The target is the small ribosomal subunit protein eS19 from Thermoplasma acidophilum.

Target sequence: MVSVKYVPSDLLINYVSEKLKSEKKIAEPDWSKYVKTGISREKSPVNRDWIYVRAAAMLRKLYINGYLGISRMSSEYGGKVDRGSKRYHAAQGSRSIIRYLFHELEKAGYVQKTPKGRSLSPQGMSLLDNASKDIIKQLAEKDPAFQKFI

The starting design is a helical minibinder of 85 residues: SEEEKEKLLKAALEYVEELMRRLREEFPNVEFDFEEYREELKRFAKRLVERAMRMGSGEEAELWVFIRLYYFYERIVRLAEAAAQ

The site brings together both ends of the target chain. Target Y6, V7, P8 and L11 form a largely nonpolar surface with I136, L139, F146 and F149, bordered by the charged D10, K142, D143 and K148. All structures and outcomes described here are computational predictions, untested by experiment. Each step edits the incumbent, the best design so far, and residues belong to the binder unless assigned to the target.

## Step 1: E59I, E60F, F66I, I67V

In the variant carrying E59I, E60F, F66I and I67V, the predicted interaction with the target is weakened. F60 cannot make the glutamate's hydrogen bond to target Y6, the smaller I66 loses target A145 and F149, and V67 trades target P8 and L139 for L11. The whole binder also shifts, so no single edit can be blamed.

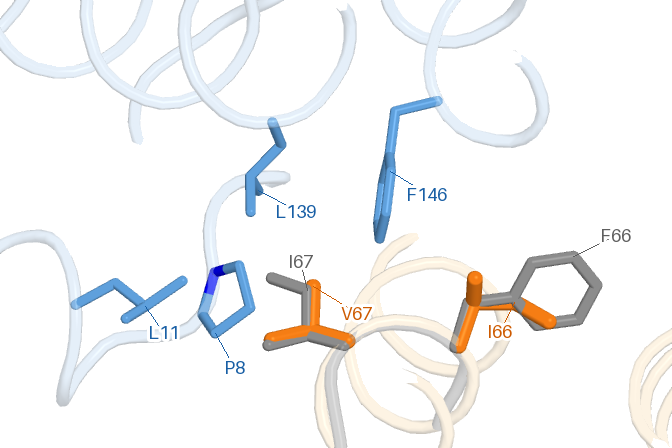
I67V and F66I near target P8, L11, L139 and F146, with the old binder laid onto the new pose (old side chains gray, new ones orange, target residues blue). Only one of the repeated predictions is pictured each time, with dashes for its possible hydrogen bonds; the discussion ignores those that don't recur across predictions.

## Step 2: R22H, E59M, L63W, Y71V

Combining R22H, E59M, L63W and Y71V weakens predicted binding. The larger W63 reaches target Y6 and L139, but H22 loses the salt bridge to target D143, and E18 now lies near that like charge. V71 leaves target L139 and only grazes target L11. These losses plausibly outweigh the added packing.

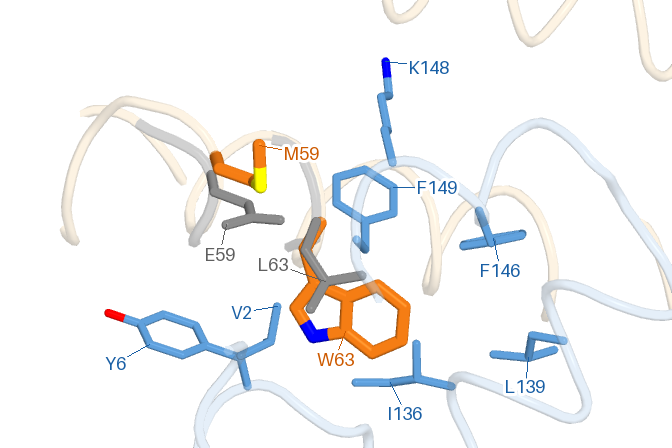
L63W and E59M near target V2, Y6, I136, L139, F146 and F149.

## Step 3: E59D, E62L, F66Y

If E59D, E62L and F66Y are introduced, binding is expected to stay about the same. L62 gives up the salt bridge to target K148 but still rests against target F149, and Y66 keeps the phenylalanine's contacts. The starting design remains the incumbent.

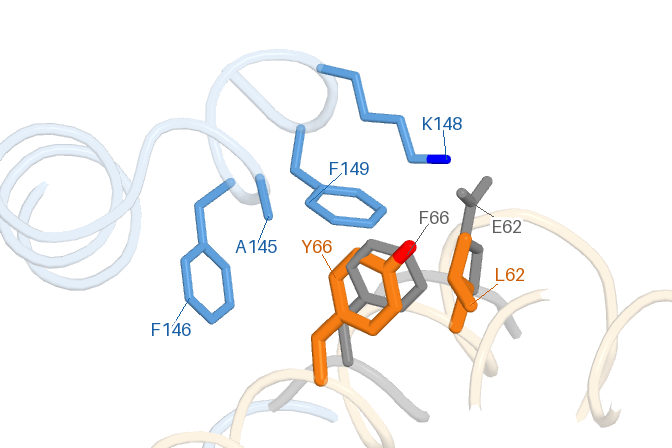
F66Y and E62L beside target A145, F146, K148 and F149.

## Step 4: K7E, M55L, W64Y

With K7E, M55L and W64Y, the modelled interaction is strengthened. L55, in helix 2, no longer packs against target Y6 but still bonds to it through its own backbone, while Y64 meets that tyrosine as the tryptophan did. Position 7 has no stable target contact. The contacts do not explain the gain, and all three edits carry forward.

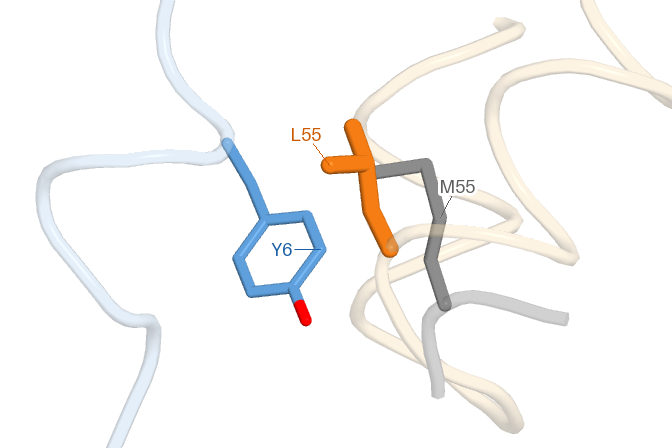
M55L beside target Y6.

## Step 5: E17D

E17D slightly improves predicted binding and joins the incumbent. Neither acid at this helix 1 position holds a target contact, and L63 loses touch with target F146, so the small gain has no evident cause.

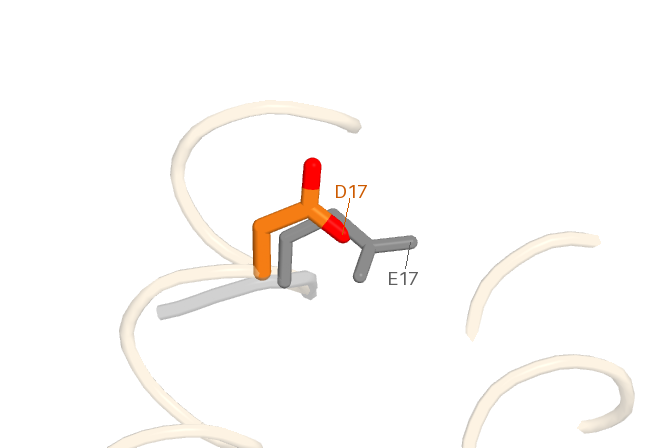
E17D, with no target residue near enough to draw.

## Step 6: I67S

If I67S is introduced into helix 3, computed binding stays about the same. Serine keeps target P8 and F146 but loses target V7 and L139. New contacts, including a hydrogen bond from R68 to the backbone of target V7, may compensate. The incumbent is unchanged.

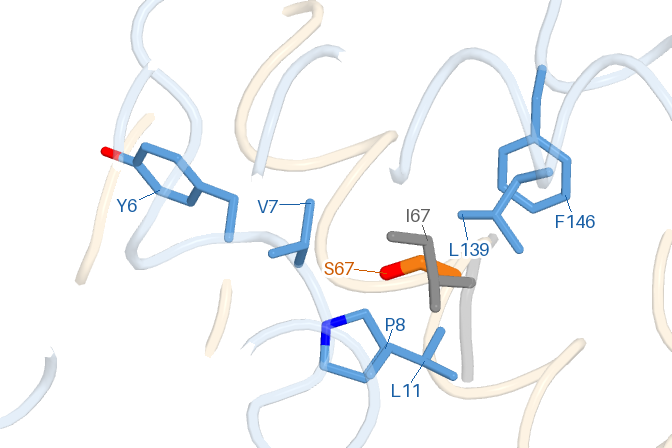
I67S among target V7, P8, L139 and F146.

## Step 7: R68H

In the R68H variant, the predicted interaction is weakened, and the incumbent stands. Histidine still lies against target P8 but lacks the arginine's hydrogen bond to the backbone of target Y6. Its shorter reach may account for the decline in this setting.

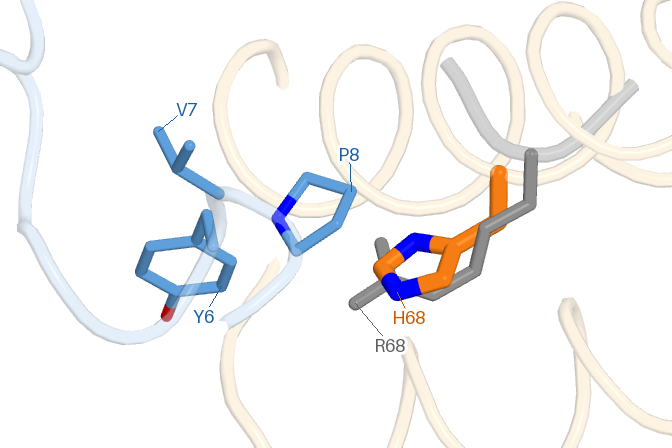
R68H beside target Y6, V7 and P8.

## Step 8: G56A, F66Y, I67S, R68H

Together, G56A, F66Y, I67S and R68H improve predicted binding, and all four are kept. The methyl of A56, in a loop, packs against target Y6, which glycine hardly reached. Y66 holds target F146 and F149, and H68 covers target V7 and P8. S67 now supplies the hydrogen bond to the backbone of target Y6, which may make histidine acceptable at 68, although no edit can be credited alone.

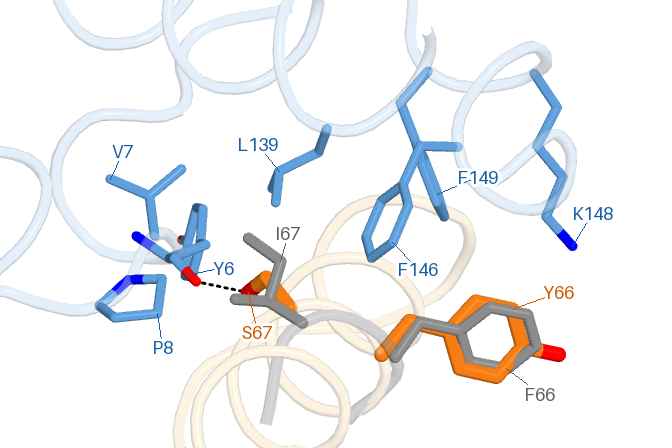
I67S and F66Y near target Y6, P8, F146 and F149.

## Step 9: S67I, H68R, E74R

If S67I, H68R and E74R are introduced, expected binding changes little, and none is retained. I67 regains target V7 and L139, R68 takes back the bond to the backbone of target Y6, and R74 loses the salt bridge to target K142. The two arrangements at 67 and 68 may be comparable, pointing to A56 or Y66 for the preceding gain, though E74R clouds the comparison.

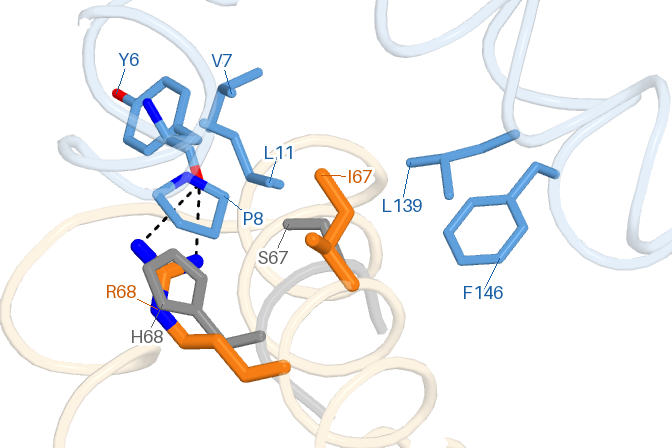
S67I and H68R near target Y6, V7, P8, L139 and F146.

## Step 10: Y64W

In the Y64W variant, the modelled interaction is preserved. Either ring lies against target Y6, and the larger indole finds no further partner. The incumbent keeps Y64.

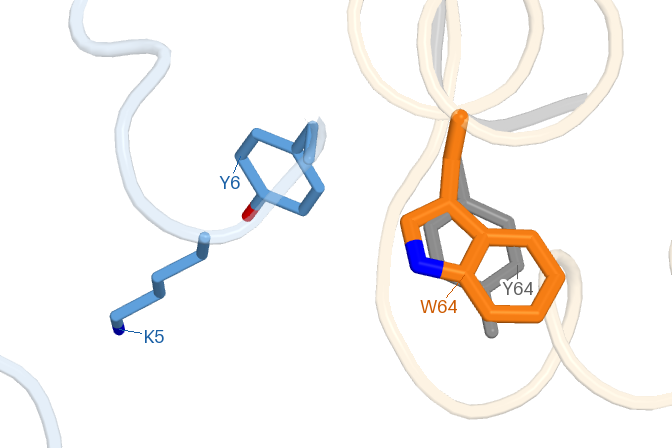
Y64W beside target K5 and Y6.

## Step 11: Y15Q

Y15Q has no appreciable effect on predicted binding and is not adopted. Glutamine keeps the hydrogen bond from helix 1 to target D143 while losing the ring's packing against target D143 and A145, which suggests that the ring is dispensable here.

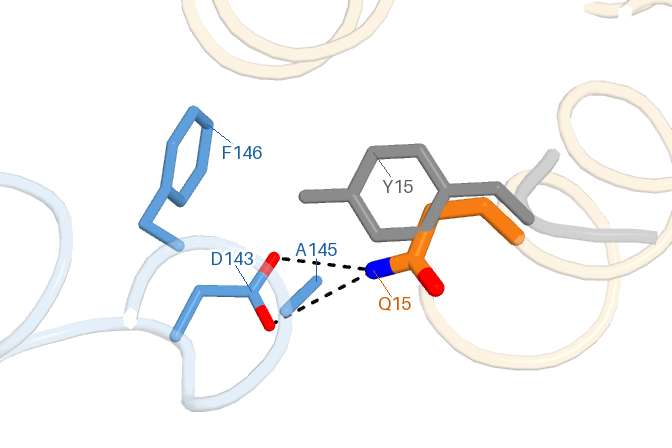
Y15Q near target D143, A145 and F146.

## Step 12: Y15K, L63S, Y64W, H68F

If Y15K, L63S, Y64W and H68F are introduced, binding is predicted to weaken greatly. The binder cannot be placed reliably, so its new contacts are unknown. L63S is a plausible cause, since it removes a leucine lying against target Y6, I136 and F149. Y64W is tolerated alone, but Y15K and H68F may contribute.

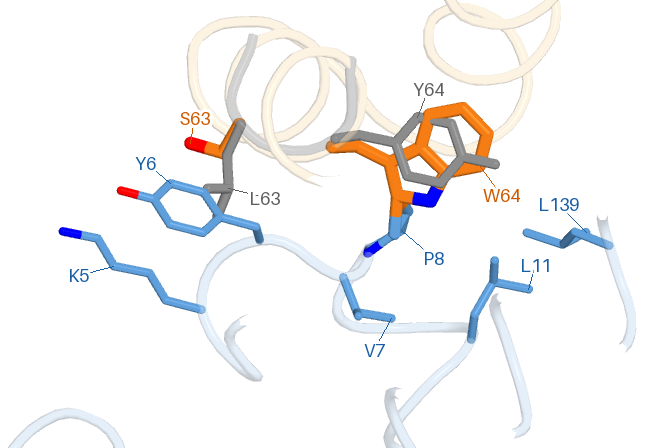
L63S and Y64W near target Y6, P8, L11 and L139, with the old binder laid onto the new pose.

## Step 13: R22N, E39R, H68R

With R22N, E39R and H68R, the computed interaction is slightly weakened. R68 bonds to the backbone of target Y6 and V7 as S67 loses its own bond, and position 39 has no lasting target contact. As in step 2, the salt bridge to target D143 disappears and E18 lies near that acid, a possible source of the penalty.

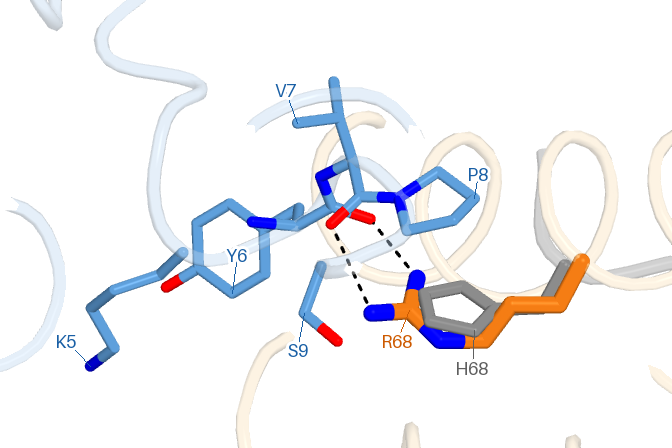
H68R beside target Y6, V7 and P8.

## Step 14: Y15F

Y15F leaves predicted binding about the same, and Y15 stays. Phenylalanine cannot hydrogen bond to target D143, but it keeps the ring's packing and adds target F146. Read with step 11, this suggests that either the bond or the packing can be spared.

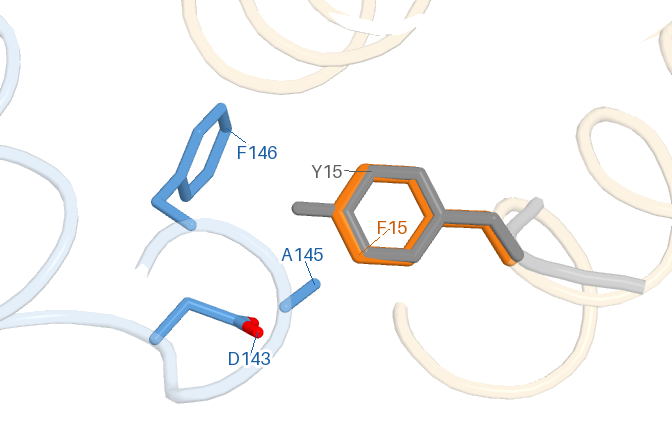
Y15F near target D143, A145 and F146.

## Step 15: H68S

If H68S is introduced, binding is expected to weaken. Serine loses target V7 and only brushes target P8, so it is probably too small to cover this loop. E60 also loses its hydrogen bond to target Y6. The incumbent keeps H68.

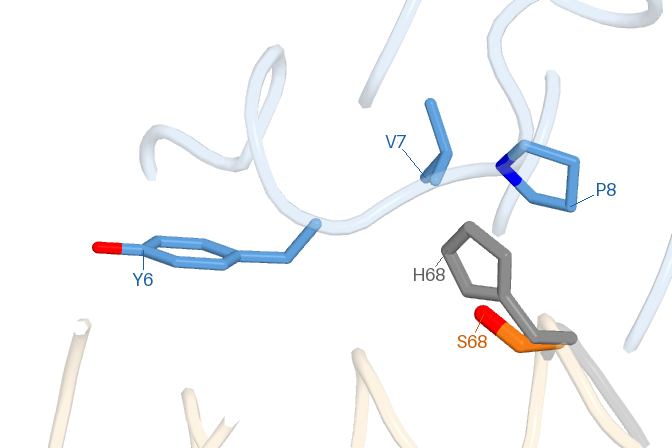
H68S beside target Y6, V7 and P8.

## Step 16: E59N

In the E59N variant, the predicted interaction is preserved, and the edit is not carried forward. Position 59 moves from target M1 to target F149, while L63 gains target M1 and F146. E60 again loses its bond to target Y6, this time without evident cost, which favors lost packing as the explanation for step 15.

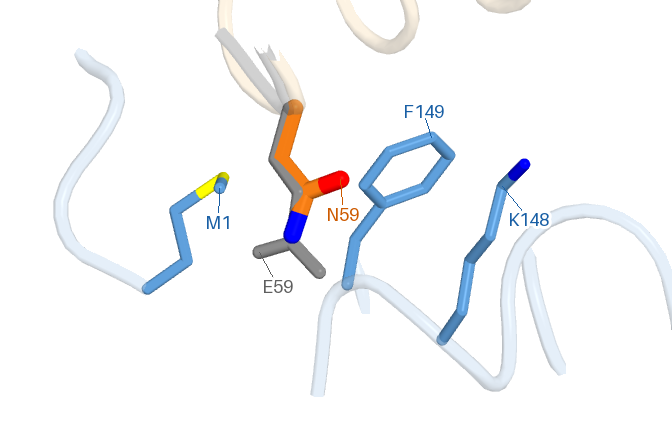
E59N near target M1, K148 and F149.

## The resulting interface

The best design is that of step 8, carrying K7E, E17D, M55L, G56A, W64Y, F66Y, I67S and R68H. It is predicted to bind far better than the starting design, and its interface is modelled with confidence.

Final sequence: SEEEKEELLKAALEYVDELMRRLREEFPNVEFDFEEYREELKRFAKRLVERAMRLASGEEAELYVYSHLYYFYERIVRLAEAAAQ

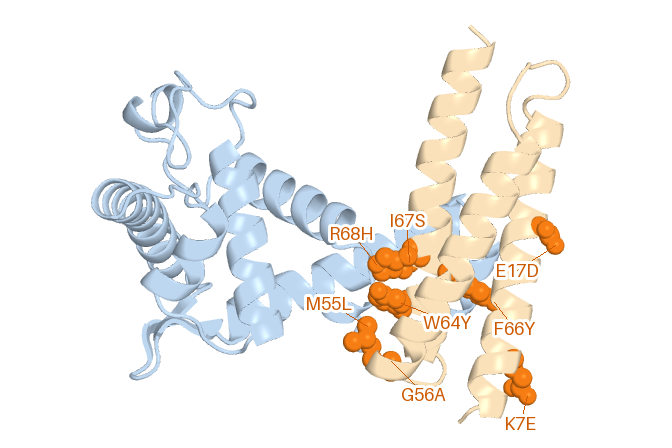
The final complex, with the target pale blue, the binder pale orange and side chains that differ from the start as orange spheres.

The predictions favor a binder whose third helix spans both parts of the site. Leucine at 63 and aromatic rings at 66, 70 and 71 cover the nonpolar surface, while A56, E60 and an aromatic residue at 64 surround target Y6. Most of these positions are not tested singly. A hydrogen bond to the backbone of target Y6 appears useful, whether from R68 or from S67 paired with H68, and position 68 seems to need enough bulk to lie against target P8. At the rim, the predictions favor keeping R22 opposite target D143, whereas positions 15 and 59 tolerate some variation.

They disfavor serine at 68, and histidine there when 67 is isoleucine. On the less certain evidence of combined edits, they also argue against removing the positive charge at 22 or shrinking the side chains at 63, 66 and 71.